Researcher: The target is exosome complex component Rrp4 from Methanosphaera stadtmanae: MIFVENKEIVLPGSLLTDNNYKLGRGTYKENGKIYSSITGLVYFESEQIKVIPLKDTYSPNYGDLVIGRVTGSSYSSWSIDINSTYHGFLPTTELYDKNEPNINNIINIKDMLLLRVANVDEINRVKLTLRSRGLGKFNQGTIIKVKQPTIHFLSEENAFLTTMIQEYTYTDVIIGKNGLIWINGLKENIERIIEIIELIEKEEPLKHNLIKHIQSMILNPK

The starting binder is a nanobody: DVQLVESGGGLVQAGGSLRLSCAASGFTSDNDRMYWGRQAPGKGREWVSGISPDGSRTAYAKSVKGRFTISRDNAKNTLYLQMNNLKPEDTALYYCARFGIGEPYFIYWGQGTQVTVSS

A model of the two together, with the target as the first chain:
């Protein structure tokens, strides 16, 4: 039996189902029953059940792709705001192995960077890295901030919408796990994409025709 | 190491033409979008033109449409921008970029080549 509806708000200890689902994030099993461990939106995805937190606060995990803003520098590292209560830092040694003595590798305060989480220590310090393919400083584009359910909607639940946006509007989109989205292309298309994302974030998750409305907005240039 | 290197910039009189090139080294991809951007002195960066991975779809900023033509040669791993009927307001540092479509995301930027259009 399923005791909650898809995308219903649940609390820690809420009974979700006694059916046999694979446990996803934010769930636990006790006495053959599956419960929520957090406050969030419940999702039933194929054979998996999970809960996505409602909080705006990003919790960093190893390997996450994030968008960060440089807030300070020292002889050994840069301080990076990753839209989290955790403090991010980028060691200066990350530039030793880039083999690029050009201006695009100069990192200044207020720069926006595409980074990965290399480590989260026991005192909630987040070590960031540039050593993966295609990471580095953003030279152009617009960055917006969204809530975690919107990240899930665009990157996991309806990833085809993000692909459709990129193909039909000639716009580049990078979705950071930390709730930041980078958008680059023609100004009018950037503005249109921001309107679409604001609609997704504003609307209830179960709105029957939301997907078709979004597809129409992508296909109908104004 | 990945590098994008622009070339073909210079000084040209208004009404003239230039052809910019952007050669990539250190990687190849057949699933990436390429584009040109520019930054005029004292102004913000502007998206100029983009081209799809197979070259079949292109887009242009209104300020350059009809005058500029983007193309790519995937065998040579090179992006081009043919700029005709140049105007003084086209004076800028022109840079290329490549963006991987889908996961894993990547973006690479070139250092840029200077274009100066005299009146």
């Amino acid at each position: 039996m399923i005791f909650v509806e898809n995308k219903e708000i649940v609390l820690p200890g809420s009974l979700l189902t006694d059916n046999n689902y694979k446990l996803g994030r934010g769930t636990y099993k006790e006495n053959g029953k599956i419960y929520s461990s957090i406050t969030g939106l419940v999702y039933f995805e194929s054979e998996q059940i999970k809960v996505i937190p409602l909080k705006d606060t990003y919790s960093p995990n190893y390997g996450d792709l994030v968008i960060g803003r440089v807030t300070g520098s020292s002889y050994s590292s840069w301080s990076i705001d990753i839209n989290s209560t955790y403090h991010g830092f980028l060691p200066t040694t990350e530039l030793y192995d880039k083999n690029e003595p050009n201006i695009n590798n100069i990192i200044n305060i207020k720069d926006m960077l595409l980074l990965r989480v290399a480590n989260v220590d026991e005192i909630n310090r987040v070590k960031l890295t540039l050593r993966s393919r295609g990471l580095g400083k953003f030279n152009q584009g617009t960055i917006i901030k969204v809530k975690q359910p919107t990240i899930h909607f665009l990157s996991e639940e309806n990833a085809f919408l993000t692909t459709m946006i990129q193909e039909y509007t000639y716009t580049d989109v990078i979705i950071g796990k930390n709730g930041l989205i980078w958008i680059n292309g023609l100004k009018e298309n950037i503005e249109r994409i921001i309107e679409i994302i604001e609609l997704i974030e504003k609307e209830e998750p179960l709105k029957h025709n939301l997907i078709k409305h979004i597809q129409s907005m992508i296909l109908n240039p104004k | 190491d990945v590098q994008l290197v622009e070339s073909g910039g210079g000084l040209v009189q208004a009404g003239g033409s230039l052809r910019l090139s952007c050669a990539a080294s250190g990687f190849t991809s057949d699933n990436d979008r390429m584009y040109w951007g520019r930054q005029a002195p004292g102004k913000g960066r502007e998206w100029v033109s983009g081209i799809s991975p197979d070259g079949s779809r292109t887009a242009y900023a209104k300020s350059v449409k009809g005058r500029f033509t983007i193309s790519r040669d995937n065998a040579k791993n090179t992006l081009y921008l043919q700029m005709n009927n140049l105007k003084p307001e086209d004076t800028a540092l022109y840079y290329c970029a490549r963006f991987g479509i889908g996961e894993p995301y990547f973006i690479y930027w070139g250092q840029g080549t200077q274009v100066t259009v005299s009146s």

Where do they meet?

Modeller: Numbering each chain sequentially, without an antibody scheme, the site spans target strands carrying Asp172, Ile174 and Trp182, a helix bearing Gln166, and loops around Gly134 and Tyr170. The nanobody uses both its CDR loops and its framework. These structures and binding effects, however plausible, are computed rather than measured.

Researcher: Binder Ile107, in CDR3, rests on target Trp182 and shares a backbone hydrogen bond with Gly134. Does the p.Ile107Glu variant hold the target more tightly?

Modeller: Seemingly not; its predicted grip loosens greatly, and no reliable pose emerges. Burying a charge against an aromatic ring is probably costly.

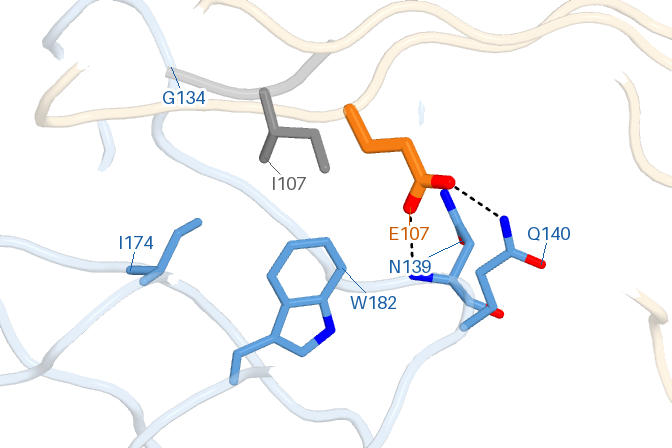
Binder p.Ile107Glu, old side chain gray and new orange, with target residues including Gly134, Ile174 and Trp182 in blue. Here and below, any dashes link polar atoms that lie close in one sampled model; the description keeps to bonds found in a majority of the models.

Researcher: CDR3's Phe99 lies against target Asp172, Ile174 and Trp182. Tighter or looser after p.Phe99Tyr?

Modeller: Looser, by prediction. Tyrosine hydrogen-bonds to Asp172 but leaves Ile174, while binder Tyr105 and Ile107 also lose hydrophobic contacts. Accommodating the hydroxyl may disturb the loop's packing.

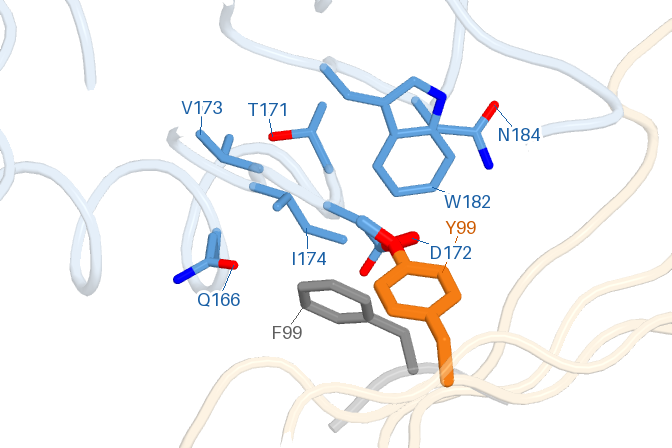
Binder p.Phe99Tyr with target Asp172, Ile174 and Trp182.

Researcher: CDR1's Tyr35 hydrogen-bonds to target Asn184, CDR2's Thr58 grazes target Tyr170, and CDR3's Tyr108 lies on target Arg133 and Gly134, bonding to the latter's backbone. I'm curious whether p.Tyr35Thr, p.Thr58Val and p.Tyr108Trp together leave the target bound more firmly.

Modeller: No, far less firmly in the prediction, with no dependable pose. Losing the tyrosines' interactions could explain it, but no single mutation can be blamed.

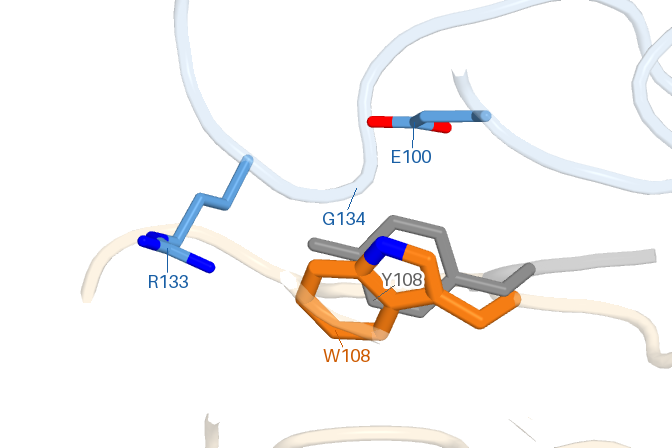
Binder p.Tyr108Trp with target Glu100, Arg133 and Gly134.

Researcher: Given binder Thr58's faint contact with target Tyr170, is p.Thr58Leu alone an improvement or a regression?

Modeller: Neither; predicted binding is on par. Leucine finds no lasting contact, and binder Tyr35 switches its hydrogen bond from target Asn184 to Asp172. The side chain at 58 probably contributes little.

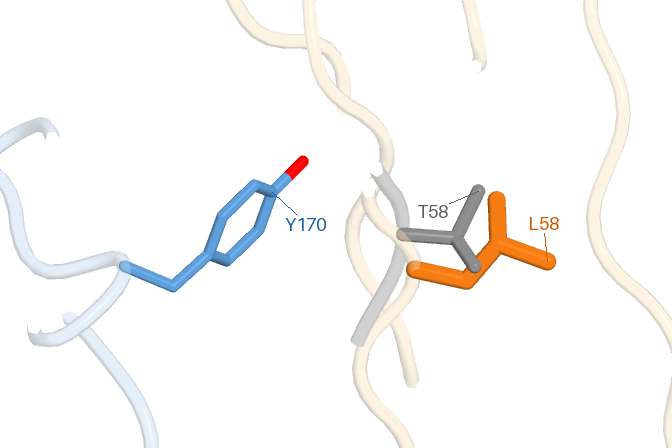
Binder p.Thr58Leu with target Tyr170.

Researcher: In CDR3, Pro104 has no stable partner, Phe106 touches target Arg133, and Ile107 meets target Gly134 and Trp182. Does combining p.Pro104Gly, p.Phe106Tyr and p.Ile107Val tighten the hold?

Modeller: Seemingly not; the modelled grip stays similar, so the starting design remains the incumbent. Glycine brushes target Arg116, tyrosine adds contact with Gly134, and valine keeps the backbone bond while trading Trp182 for Phe138. A smaller branched hydrophobe appears tolerable at 107, at least in this company.

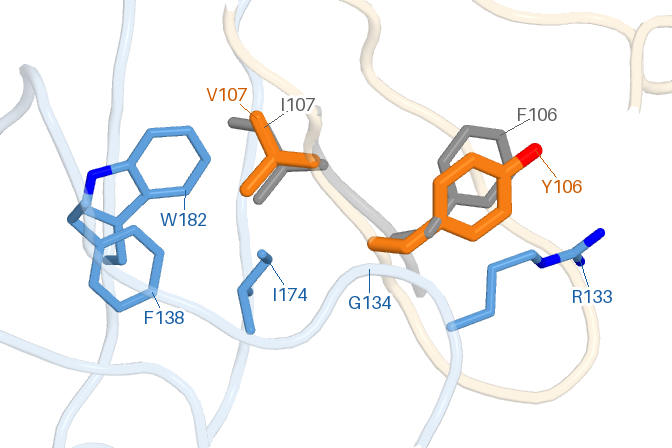
Binder p.Ile107Val and p.Phe106Tyr with target Arg133, Gly134, Phe138 and Trp182.

Researcher: Binder Phe99 contacts target Asp172, Ile174 and Trp182, while its CDR3 neighbours Tyr105 and Phe106 touch target Ile174 and Arg133 respectively. Tighter or looser after p.Phe99Thr, p.Tyr105Pro and p.Phe106Tyr?

Modeller: Much tighter, as computed, and this becomes the incumbent. Threonine hydrogen-bonds to target Asp172, proline nestles against Leu65 and Ile174, and tyrosine hydrogen-bonds to Arg133 while touching Gly134. A small hydroxyl-bearing residue plausibly suits the acid, and a compact ring the hydrophobic patch, though their contributions cannot be separated.

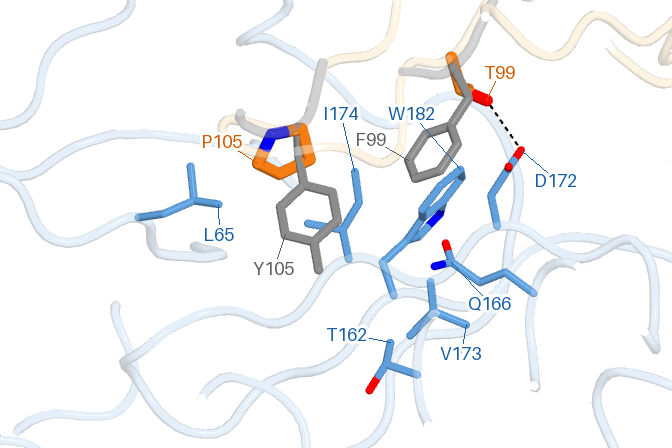
Binder p.Tyr105Pro and p.Phe99Thr with target Leu65, Asp172 and Ile174.

Researcher: CDR2's Gly50 has no regular contact, and binder Pro104 skims target Arg116. Binder Ile107, still bonded to target Gly134, now sits among Phe138, Ile174 and Trp182. Do p.Gly50Leu, p.Pro104Glu and p.Ile107Tyr leave the target bound more firmly?

Modeller: No, predicted binding is far weaker, without a trustworthy pose. Tyrosine may be too bulky for that hydrophobic patch, although the other mutations could also be responsible.

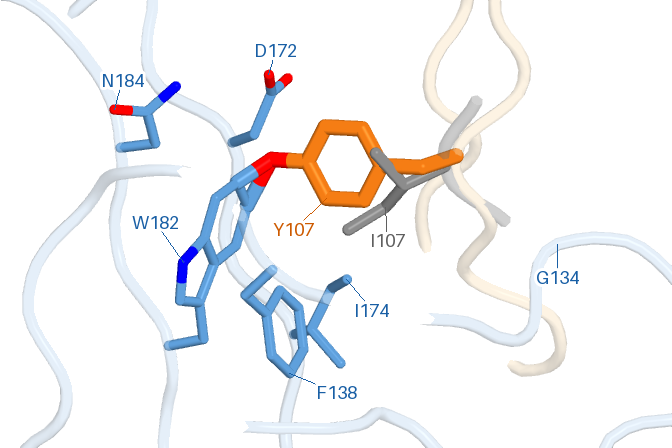
Binder p.Ile107Tyr with target Gly134, Phe138, Ile174 and Trp182.

Researcher: CDR3's Ile101 leans on target Gln166. Is p.Ile101Thr an improvement or a regression?

Modeller: A predicted regression. Threonine hardly reaches Gln166, and binder Arg33 loses its bonds to the target backbone at Gln166 and Thr171, despite gaining one to the Gln166 side chain. A larger nonpolar residue at 101 probably supports this corner better.

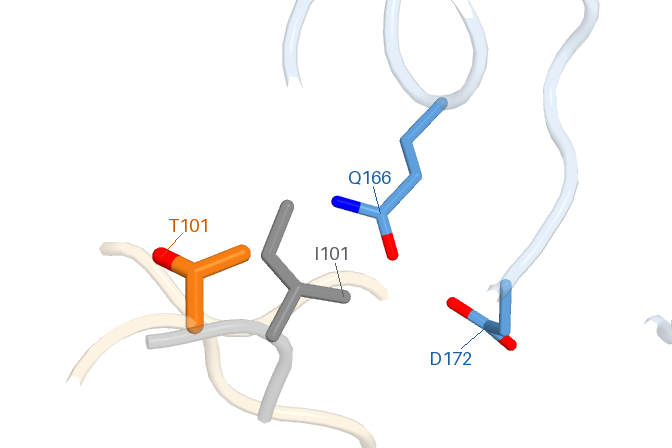
Binder p.Ile101Thr with target Gln166 and Asp172.

Researcher: Next door, binder Gly102 has no persistent target contact. Does p.Gly102Asn hold on more tightly?

Modeller: Seemingly not; the computed grip stays similar. Asparagine finds no partner either, and gains and losses elsewhere may cancel.

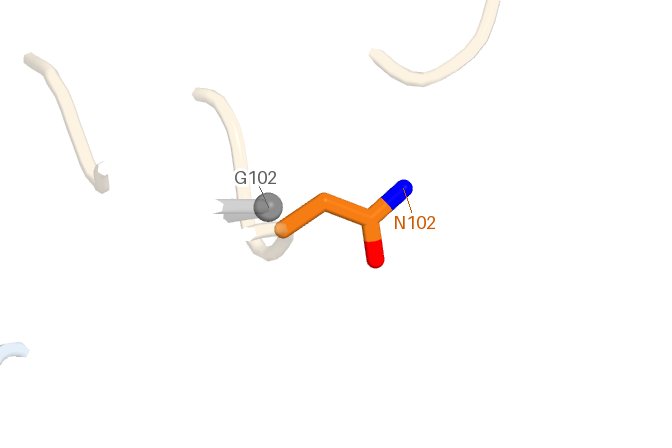
Binder p.Gly102Asn, with no target residue near enough to draw.

Researcher: CDR2's Ala59 touches target Tyr170. Tighter or looser after p.Ala59Ile?

Modeller: Slightly tighter in the prediction, so it is carried forward. Isoleucine keeps Tyr170 and also reaches target Leu186, probably covering hydrophobic surface that alanine is too short to span.

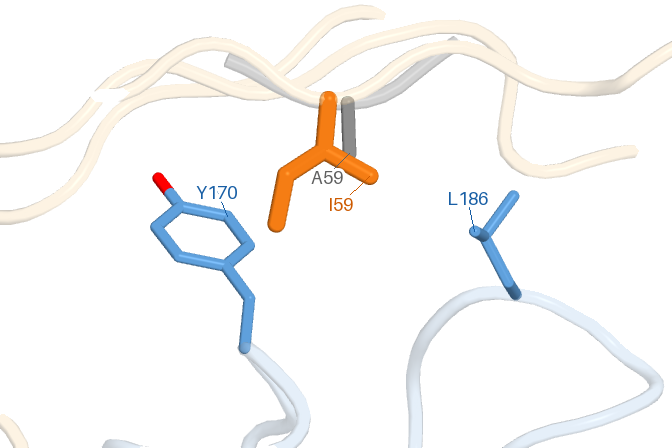
Binder p.Ala59Ile with target Tyr170 and Leu186.

Researcher: Returning to binder Ile101, which rests on target Gln166, I wonder whether p.Ile101Leu binds more firmly than the incumbent.

Modeller: Yes, more firmly as modelled, making it the new incumbent. Leucine touches both Gln166 and Asp172 on the target. Binder Arg33 gains a salt bridge to target Glu167, and binder Ile107 settles against target Phe138 and Ile174. Since leucine and isoleucine are the same size, the benefit probably comes from shape.

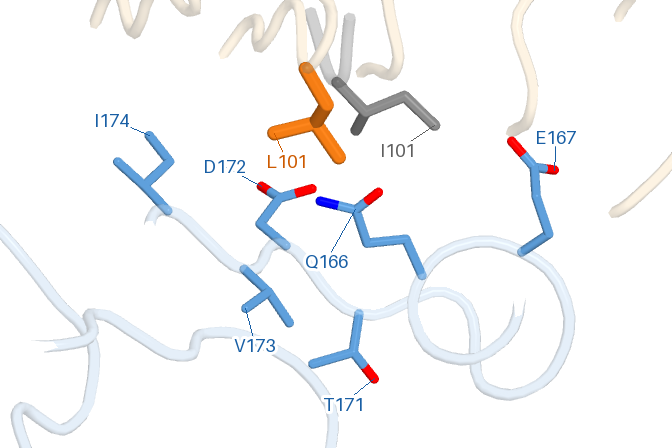
Binder p.Ile101Leu with target Gln166, Glu167 and Asp172.

Researcher: CDR1's Phe27 lies against target Arg133. Is p.Phe27Glu an improvement or a regression?

Modeller: Neither; it is predicted to perform on par, and phenylalanine stays. Glutamate bonds to Arg133 through its backbone and forms no salt bridge, which may be why the opposite charge brings no benefit.

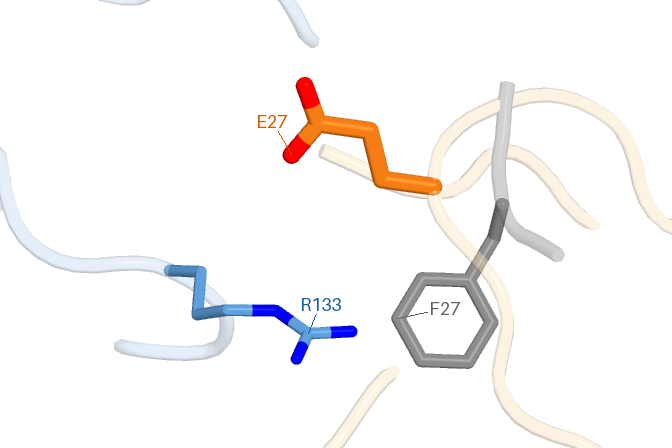
Binder p.Phe27Glu with target Arg133.

Researcher: CDR3's Glu103 forms a salt bridge with target Arg116. Does p.Glu103Asp hold the target more tightly?

Modeller: Seemingly not; the expected grip is similar, and glutamate stays. The shorter aspartate loses the bridge, so either that pairing is worth little or new contacts at the binder's N-terminus compensate.

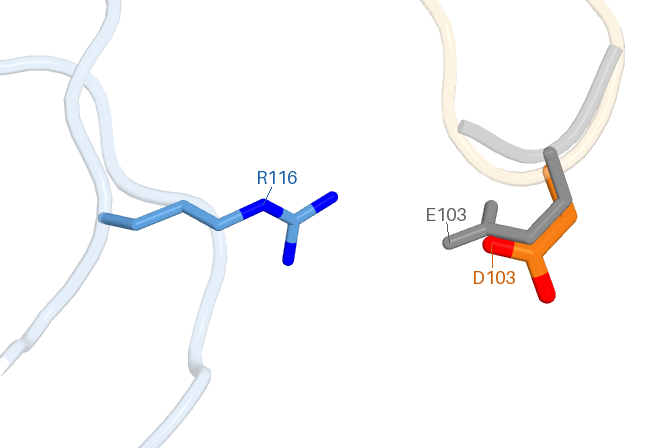
Binder p.Glu103Asp with target Arg116.

Researcher: The backbone of CDR1's Met34 bonds to target Tyr170, binder Thr99 bonds to and presses against target Asp172, and binder Glu103 pairs with target Arg116. Tighter or looser after p.Met34Thr, p.Thr99Ser and p.Glu103Gln?

Modeller: Looser, by prediction, and the pose shifts. Binder Thr34 has no stable contact, serine keeps the Asp172 bond without the packing, and glutamine bonds to target Gln166 instead. Binder Arg33 also loses its bridge to target Glu167. The missing methyl at 99 may matter, but this variant doesn't isolate it.

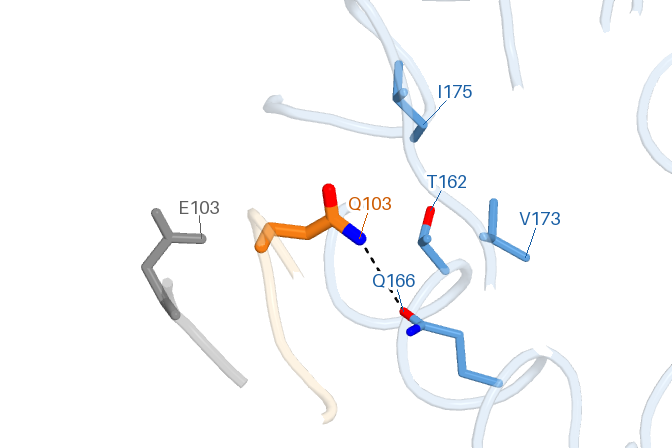
Binder p.Glu103Gln with target Thr162 and Gln166, the old binder overlaid on the new pose.

Researcher: CDR1's Arg33 bridges to target Glu167 and Asp172, bonds to the backbone of Gln166 and Thr171, and lies along Gln166 and Tyr170. Binder Met34 and CDR2's Ile51 bond through their backbones to target Tyr170. Would p.Arg33Met, p.Met34Tyr and p.Ile51Met leave the target bound more firmly?

Modeller: No, far less firmly by prediction, with no credible pose. Methionine cannot replace arginine's charge or hydrogen bonds, a likely cause, though the other mutations might disturb the nanobody's core.

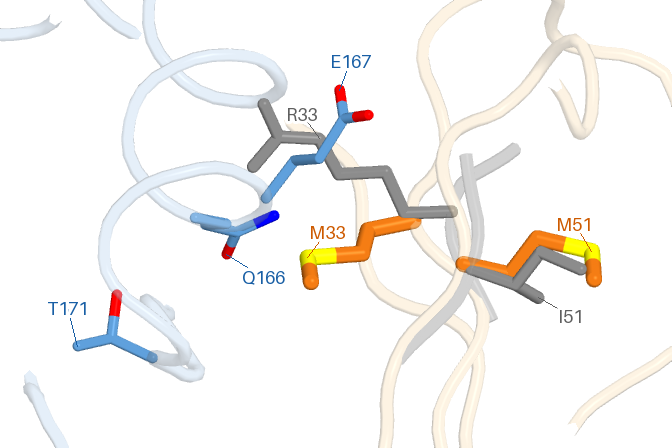
Binder p.Arg33Met and p.Ile51Met with target Gln166, Glu167 and Thr171, the old binder overlaid on the new pose.

Researcher: Which design ranks highest overall?

Modeller: The one carrying p.Ala59Ile, p.Phe99Thr, p.Ile101Leu, p.Tyr105Pro and p.Phe106Tyr. It has a confidently modelled interface and is predicted to bind far better than the start: DVQLVESGGGLVQAGGSLRLSCAASGFTSDNDRMYWGRQAPGKGREWVSGISPDGSRTIYAKSVKGRFTISRDNAKNTLYLQMNNLKPEDTALYYCARTGLGEPPYIYWGQGTQVTVSS

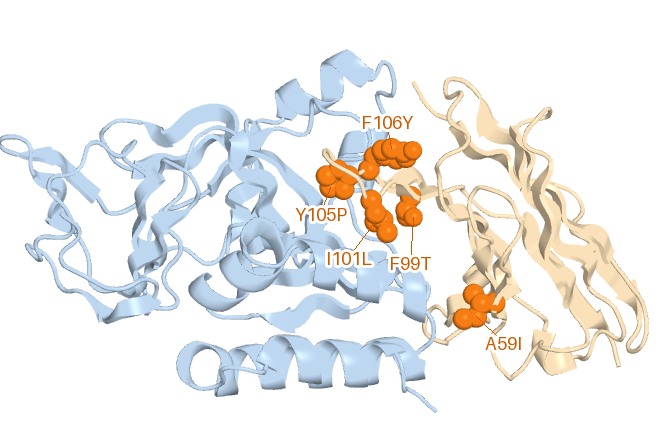
The final complex, target pale blue and binder pale orange, with side chains that differ from the start as orange spheres.

Researcher: What does this target want from a binder?

Modeller: Around target Gln166, Glu167 and Asp172, the predictions favor a binder with positively charged Arg33, small polar Thr99 and nonpolar Leu101, though only leucine's benefit is isolated. They favor aliphatic side chains on the hydrophobic patches: binder Ile107 on target Phe138, Ile174 and Trp182, binder Pro105 on target Leu65 and Ile174, and, more modestly, binder Ile59 on target Tyr170 and Leu186. The binder's Tyr35, Tyr106 and Tyr108, with framework Arg45, Trp47 and Trp109, supply much of the remaining interface.

The predictions argue against glutamate at binder position 107, tyrosine at 99 and threonine at 101. Less certainly, because the mutations come in groups, they discourage a bulky ring at 107 and replacing Arg33, Tyr35 or Tyr108.